# Designing a minibinder against an ABM domain-containing protein

The target was an ABM domain-containing protein from Bacillales.

Target sequence: MIIIHAKFYVNPEKREGFLAEVKPLIAESQAEEGNIYYDLYEQSEQKNVFIMVEAWRDSEAVKFHNATSHFTSFAGKAGEFLSAPLEVKLYNAEETNV

Starting binder sequence: SFLEEIEKEIDKMSPNQQFFFFFRLLHLLRQSKSEEEQKLLIRILKILARKSPFYAEWLRNFLEVAGFEDGDGEDVEFPYFSI

Predicted structure:
Amino acid sequence: MIIIHAKFYVNPEKREGFLAEVKPLIAESQAEEGNIYYDLYEQSEQKNVFIMVEAWRDSEAVKFHNATSHFTSFAGKAGEFLSAPLEVKLYNAEETNV
Amino acid sequence: SFLEEIEKEIDKMSPNQQFFFFFRLLHLLRQSKSEEEQKLLIRILKILARKSPFYAEWLRNFLEVAGFEDGDGEDVEFPYFSI
Repeated sequence: MIIIHAKFYVNPEKREGFLAEVKPLIAESQAEEGNIYYDLYEQSEQKNVFIMVEAWRDSEAVKFHNATSHFTSFAGKAGEFLSAPLEVKLYNAEETNV
Repeated sequence: SFLEEIEKEIDKMSPNQQFFFFFRLLHLLRQSKSEEEQKLLIRILKILARKSPFYAEWLRNFLEVAGFEDGDGEDVEFPYFSI
């Protein structure tokens, strides 16, 4: 299982545009066969700091996601909304039941 | 000459600007229906790929998954990861 944390520092003046553009990205990413979850959260103490928390079945699912039009469209526009560089961390992980 | 001018403009970009430019080019490539446009976009993407292993790996994976044989019919053989 691949876990991705993508952190967005959104320019306050661009917040509404960011949320509008990310909405179809979330919906289309969640519709991908290899997606386990794909959810956007806002940091409770820092307005306009968001994290996308993603889980993918395997690296092939991530490769497929990275080549979709909904991903490349958003990634190509994201710089218009951000006040700092995008931060991305990827983990190879196994869920535990304990 | 045109590609040399593009490379000079890329070299003026910040790392963050290069990142978003790369993905804008990928999106244009995915939308393109012209083989000549596709070949040009891939050549520009390769300029970024030659400057960074990150872009080289991303472009290779994209071309494989999106099914781009490109107009040359060749698998996009980056300079392999040797070195």

Every structure and every reported effect on binding came from computation rather than experiment.

## 1. F19->M, F20->N and W58->Q

Together, the binder mutations F19->M, F20->N and W58->Q were predicted to favor complex formation, and the variant became the baseline, the design against which the next steps were compared.

All three replaced aromatic side chains. On binder helix 2, F19 had rested against target L86, and the more flexible M19 reached both L86 and A78. F20 had covered target A78, G79 and L82, whereas N20 lay against G76, K77 and G79 and hydrogen-bonded to the G79 backbone. Glycine leaves the main chain exposed, which suits a small amide. On binder helix 4, W58 had leaned on target N66 and F71, and Q58 instead formed a hydrogen bond with N66.

Binder N16 also shifted, leaving target P85 for G79 and gaining hydrogen bonds to the backbone of A84 and L86, while binder H27 lost its bond to the target S73 backbone. The new polar pairings may explain the gain, but no single mutation could be credited.

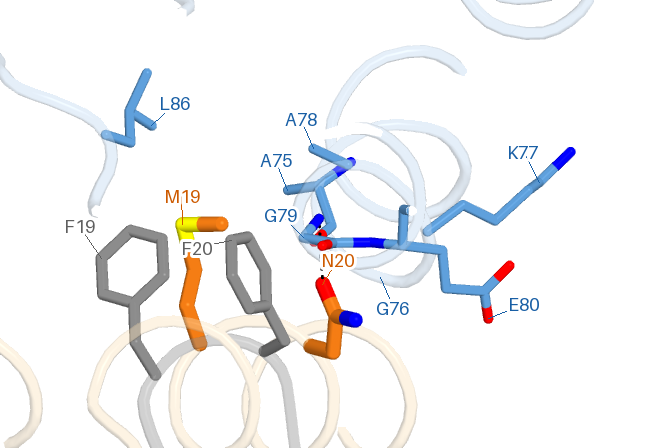
F20->N and F19->M beside target A75 to E80 and L86, with old side chains in gray, new ones in orange and target residues in blue. The close-ups each come from a single predicted structure, whose polar contacts are dashed; only those that persist from model to model count as bonds in the text.

## 2. L26->M, V65->K and F81->M

In the model, L26->M, V65->K and F81->M together appeared highly detrimental to binding, and they were discarded.

Binder V65, on helix 4, had nestled against target K63, F64 and A67. The variant docked differently, with K65 only grazing target S73, G76, K77 and E80. The other sites had less to lose: binder L26 had only brushed target T72, and neither M26 nor either residue at loop position 81 held a lasting contact. A long, charged lysine in a mostly nonpolar patch beside target K63 was the likeliest cause, although it was not tested alone.

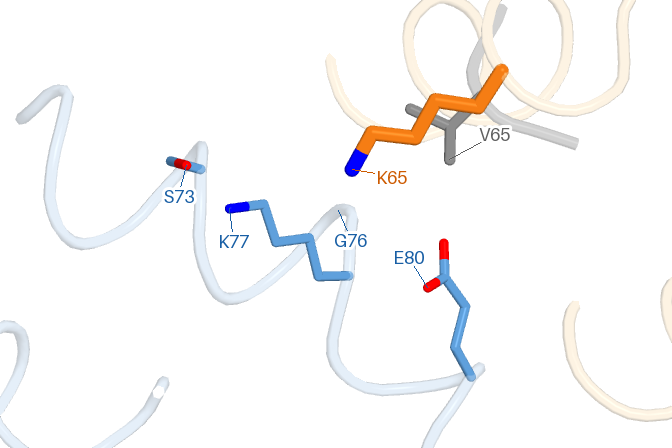
V65->K with target S73, G76, K77 and E80, the old binder superimposed on the new pose.

## 3. F23->G, Q31->E and Q58->M

As a variant of the baseline, the design with F23->G, Q31->E and Q58->M was predicted to be a much weaker binder and was set aside.

The ring of binder F23, on helix 2, had lain against target F71 and A75. G23 had no side chain to fill that space and only skimmed T72, A75 and G76; glycine also tends to destabilize helices. Binder M58 touched target F71 but gave up the hydrogen bond to N66. Position 31 made no persistent contact in either form.

The effects spread along the binder. N16 traded its bonds to the target A84 and L86 backbone for one to L82, and N20 lost target K77. New contacts from binder P15 to target P85 and from binder R24 to target G76 evidently did not compensate. Losing the ring and losing the N66 bond were both plausible causes.

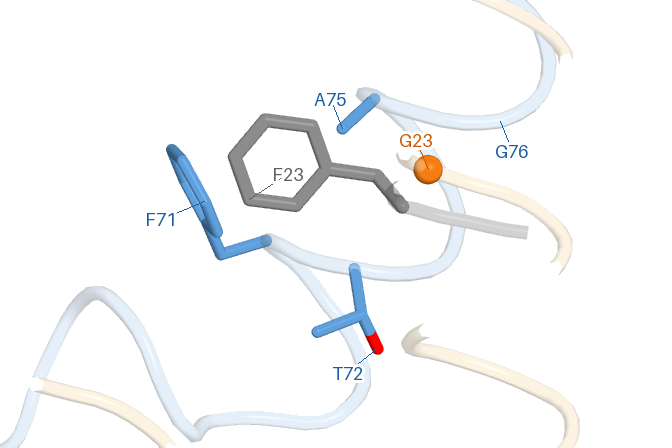
F23->G beside target F71, T72, A75 and G76.

## 4. R24->L

R24->L was predicted to disfavor complex formation, so arginine stayed.

In this comparison, both residues at this helix 2 position made only glancing contact with target G76, and the one recorded loss lay elsewhere, between binder V65 and target F64. Those contacts did not explain the result well. In the starting design, however, R24 had formed a salt bridge with target E80, so leucine may have removed a useful charge attraction.

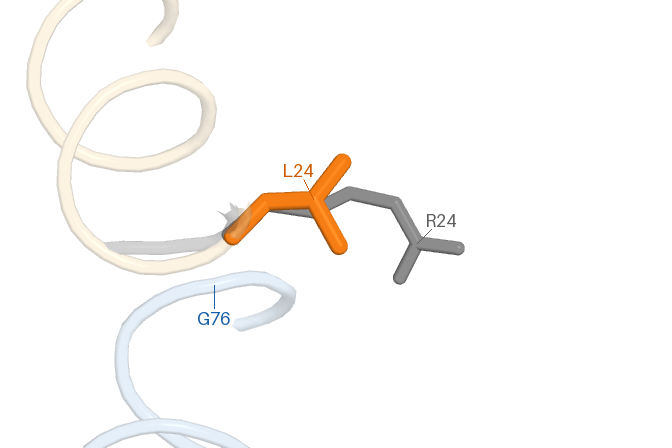
R24->L next to target G76.

## 5. R30->K

R30->K appeared inconsequential for predicted binding, and the baseline kept R30.

From helix 2, binder R30 had hydrogen-bonded to the target A67 backbone and rested on S69. K30 preserved both interactions and also touched T68. Both side chains are long and end in a positively charged hydrogen-bond donor, which probably let either one reach the same backbone carbonyl.

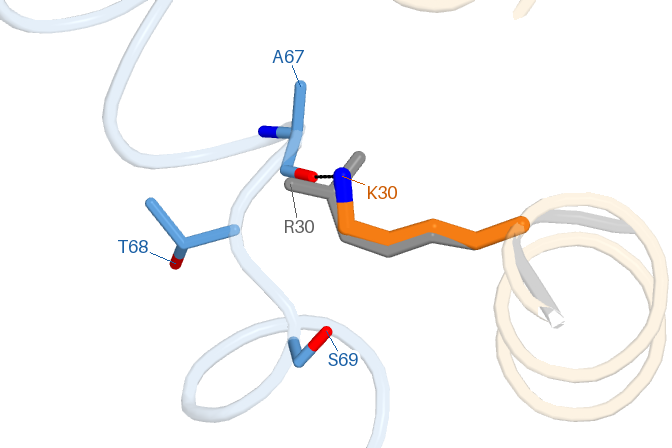
R30->K with target A67, T68 and S69.

## 6. N16->M

The N16->M variant was expected to bind far more weakly than the baseline and was dropped.

Binder N16, on helix 2, had sat against target G79 and hydrogen-bonded to the backbone of A84 and L86 in a target loop. With methionine, the binder could not be placed reliably on the target. An asparagine amide can both donate and accept hydrogen bonds, a pairing that methionine cannot reproduce, so N16 probably anchored this end of the interface.

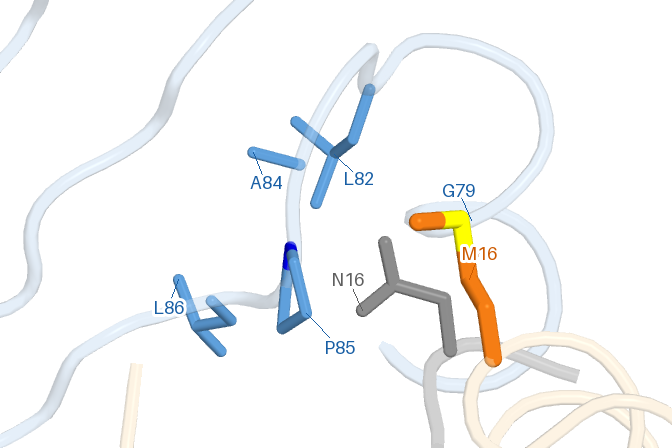
N16->M beside target G79, L82, A84, P85 and L86.

## 7. I83->Q

I83->Q was predicted to favor complex formation and was carried into the baseline.

This was the binder's last residue, in a loop, and neither isoleucine nor glutamine stayed in contact with the target. A polar residue may suit a chain end better than a hydrophobic one, but the contacts offered no explanation for the gain.

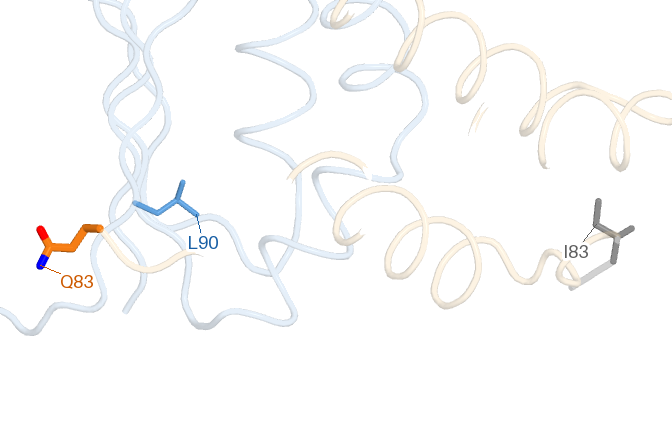
I83->Q with target L90, the old binder superimposed on the new pose.

## 8. R60->K

R60->K appeared to make no difference to modelled binding and was not adopted.

Binder position 60 lay on helix 4 but had no lasting target contact before or after. The mutation preserved the positive charge and had no interface interaction to disturb.

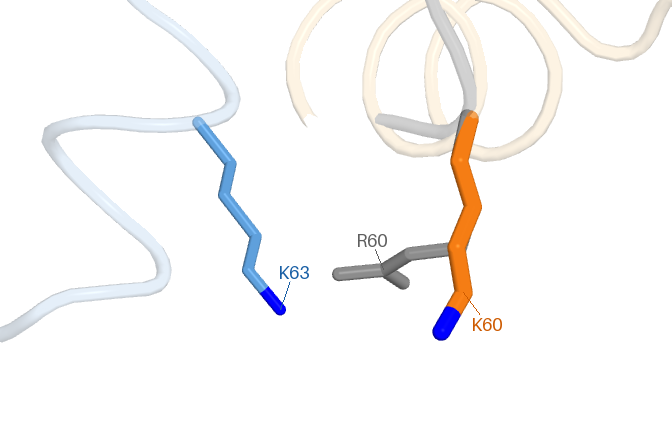
R60->K shown with target K63.

## 9. N61->D

As a variant of the baseline, N61->D was predicted to be about as effective a binder, and N61 remained.

On binder helix 4, both asparagine and the similarly sized aspartate rested against target K63. A negative charge beside a lysine might have been expected to help, but no salt bridge appeared, which may be why nothing was gained.

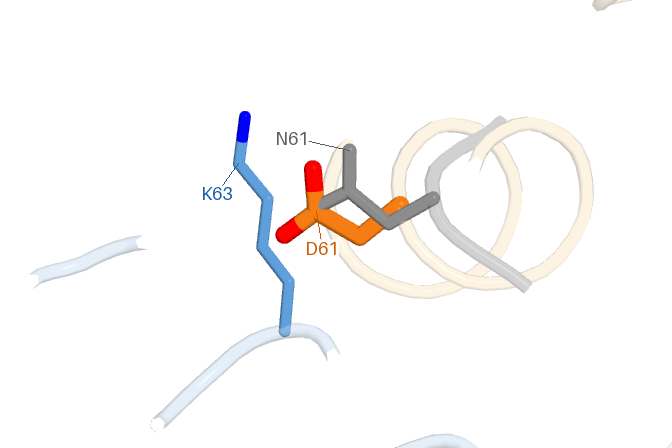
N61->D beside target K63.

## 10. E77->N

E77->N was predicted to leave complex formation essentially unaffected, so the baseline stood.

Binder E77 sat in a loop without a stable target contact, as did N77. Removing a negative charge away from the interface seemed to matter little.

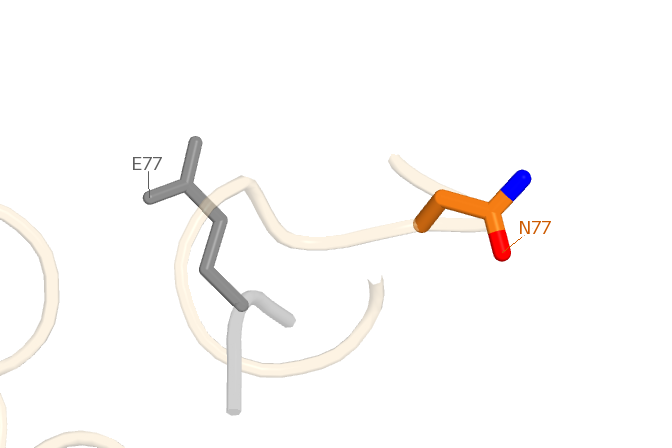
E77->N, with the old binder superimposed on the new pose and no target residue close enough to show.

## 11. A66->L

A66->L appeared beneficial to predicted binding and joined the baseline.

Neither residue at this helix 4 position engaged the target consistently, so direct contacts did not account for the gain. The site directly followed binder V65, and the larger leucine may have improved packing within the binder and steadied that helix, though this remained conjecture.

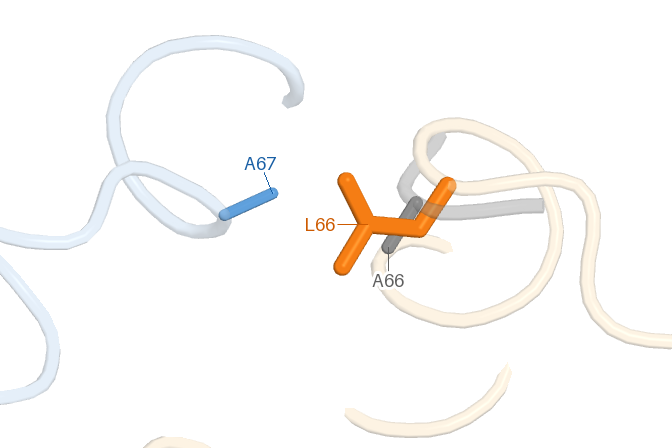
A66->L near target A67.

## 12. K39->R

The K39->R variant was computed to bind about as well as the baseline and was not kept.

Binder position 39 lay on helix 3, away from the target. Exchanging one long, basic side chain for another neither made nor broke an interface contact.

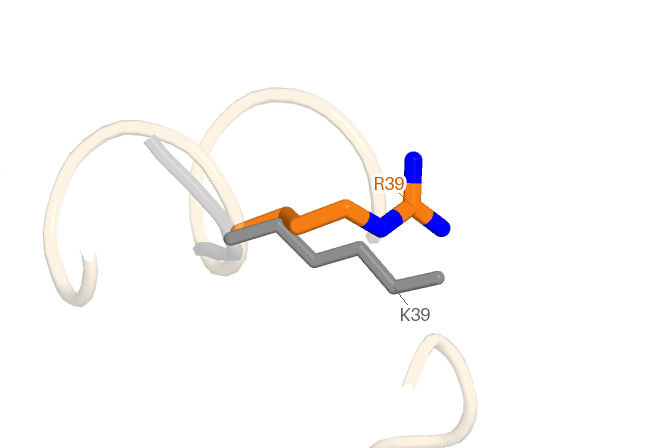
K39->R, with no target residue near enough to be drawn.

## 13. N20->D, R30->L and L66->F

The combination of N20->D, R30->L and L66->F was predicted to strongly disfavor complex formation and was rejected.

The binder settled into a different pose. Binder N20 had contacted target G76, K77 and G79 and bonded to the G79 backbone, but D20 held no lasting contact; aspartate lacks the amide's hydrogen-bond donor. Binder L30 gave up arginine's bond to the target A67 backbone and lay against V62, K63 and N66. Binder F66, unlike L66, reached the target, at S59, V62 and L90. These new contacts evidently did not replace the lost ones, and this step alone could not apportion the blame.

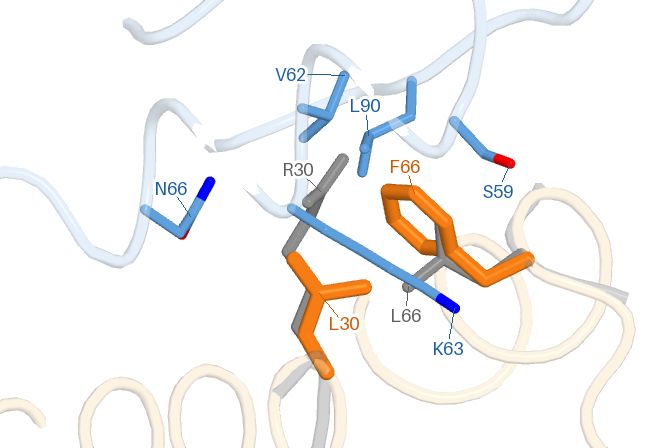
R30->L and L66->F with target S59, V62, K63, N66 and L90, the old binder superimposed on the new pose.

## 14. Q31->E

Q31->E appeared inconsequential for computed binding, and glutamine was retained.

Binder Q31, on helix 2, had no regular target contact, and E31 only brushed target S69. The tolerance of this peripheral site suggested that the loss in step 3 had come from F23->G, Q58->M or both.

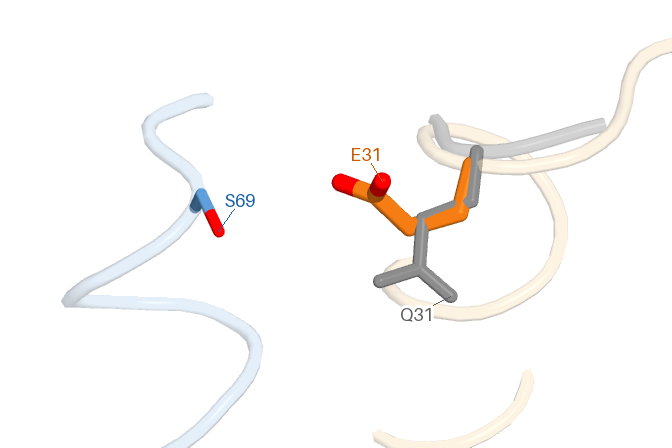
Q31->E near target S69.

## 15. M19->D

As a variant of the baseline, M19->D was predicted to be a far weaker binder, so methionine stayed.

Binder M19, on helix 2, had fitted against the nonpolar side chains of target A78 and L86. With aspartate, no dependable binding pose emerged. A short, charged side chain would cover that patch poorly and be costly to remove from water. Both residues that had supported a pose here, phenylalanine and methionine, were large and hydrophobic.

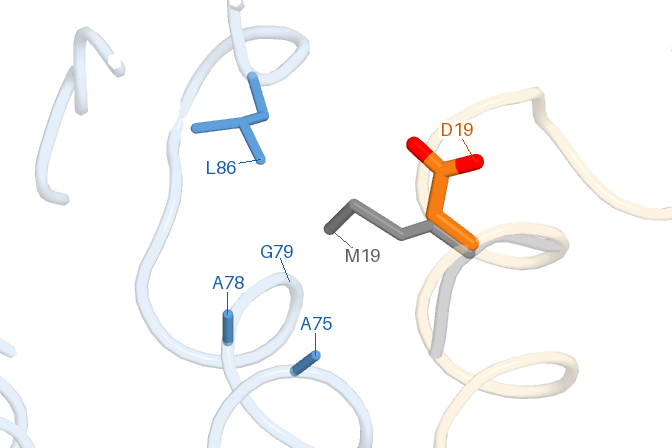
M19->D with target A75, A78, G79 and L86, the variant superimposed on the earlier design's pose.

## 16. R30->T

R30->T was predicted to disfavor complex formation strongly and was not carried forward.

Binder R30 had lain along target T68 and S69 while bonding to the A67 backbone. T30 lost that bond and made only faint contact with A67, S69 and T72. Threonine can donate a hydrogen bond, but it was probably too short to do what lysine had done in step 5, and it also lacked the charge.

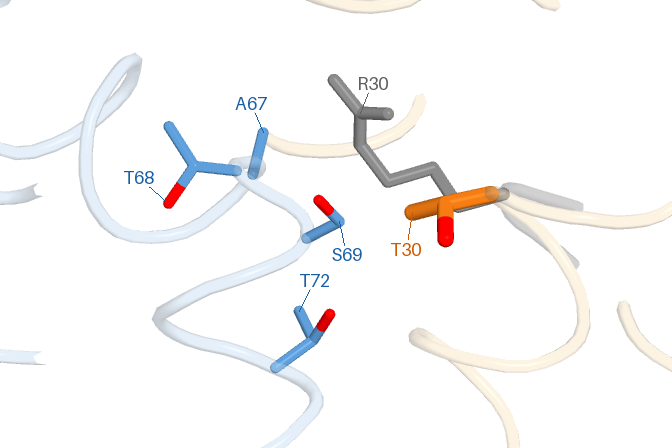
R30->T with target A67, T68, S69 and T72.

## 17. R30->L

R30->L on its own appeared severely detrimental to modelled binding, and R30 again remained.

The pose changed, and binder L30 lay against target K63 and N66 instead of A67, T68 and S69. Leucine has no side-chain donor for the A67 backbone. This mutation was therefore enough to produce a large loss like that of step 13, leaving the separate effects of N20->D and L66->F unknown. Across all the residues tried at position 30, only the long, basic ones had kept the backbone bond.

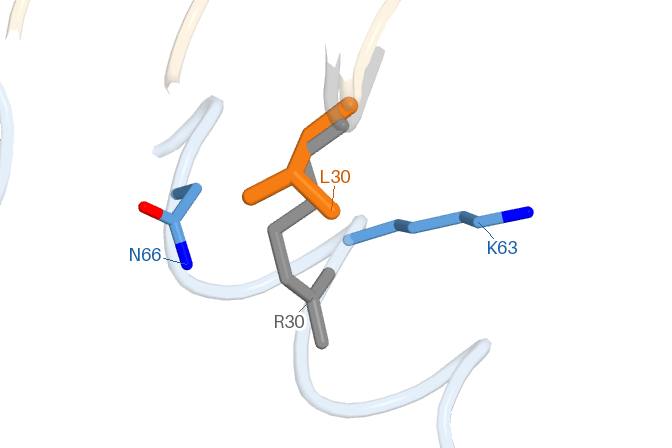
R30->L with target K63 and N66, the old binder superimposed on the new pose.

## 18. N61->K

The N61->K variant was expected to be a much weaker binder than the baseline and was discarded.

Binder N61 had rested against target K63, and with lysine in its place no reliable pose was found. Since neutral asparagine and acidic aspartate had both been tolerated, repulsion between the two lysines was a reasonable inference, although the extra length may also have contributed.

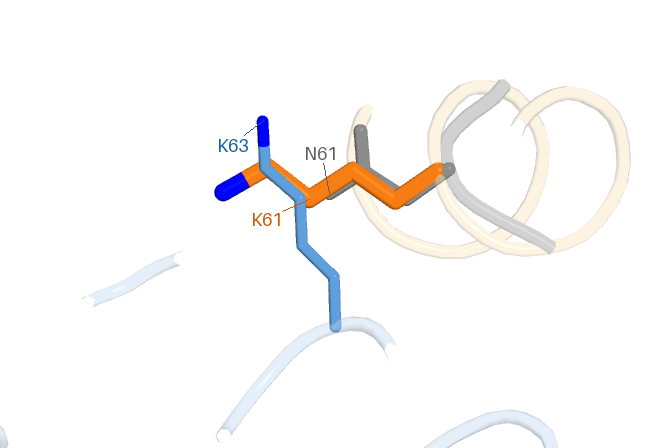
N61->K beside target K63, the variant superimposed on the earlier design's pose.

## The final design and what the target favored

The best design was the baseline reached in step 11, carrying F19->M, F20->N, W58->Q, I83->Q and A66->L. It was predicted to bind far better than the starting design, with a confidently modelled interface.

Final binder sequence: SFLEEIEKEIDKMSPNQQMNFFFRLLHLLRQSKSEEEQKLLIRILKILARKSPFYAEQLRNFLEVLGFEDGDGEDVEFPYFSQ

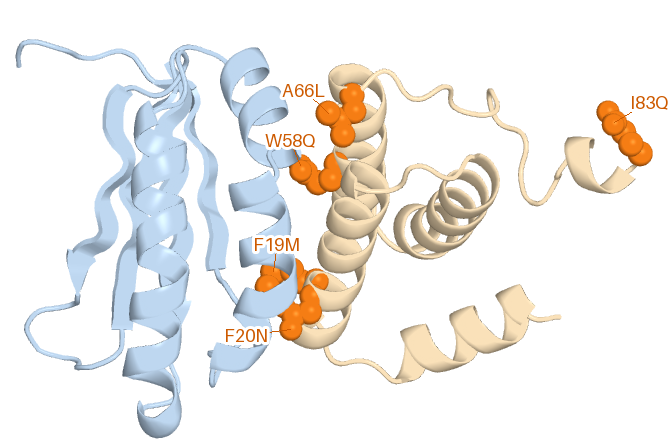
The final complex, with the target in pale blue, the binder in pale orange and side chains that differ from the start as orange spheres.

Binder helices 2 and 4 carried the interface. On helix 2, the predictions favored polar side chains that reached the target backbone: N16 at A84 and L86, and a long, basic arginine or lysine at position 30 for A67. Between them, a large hydrophobic residue at position 19 covered target A78 and L86, and arginine was preferred to leucine at position 24, where the final model showed a salt bridge to target E80. N20, bonded to the target G79 backbone, and F23, against target F71 and A75, also belonged to the favored arrangement, though neither was varied alone. H27, never mutated, hydrogen-bonded to target T72.

On helix 4, the predictions accepted a short neutral or acidic residue at position 61 beside target K63. The favored design also paired Q58 with target N66, placed F62 on target A67 and set V65 against target K63, F64 and A67, although their individual contributions were not isolated. L66 and Q83 improved predicted binding without steady target contact, while the mutations tried at binder positions 31, 39, 60 and 77 made little difference.

The predictions argued against replacing the backbone-bonding residues at 16 and 30 with hydrophobic ones, shortening position 30, putting an acid into the nonpolar site at 19, and placing lysine at 61 opposite target K63. Less certainly, they also argued against glycine at 23 and lysine at 65.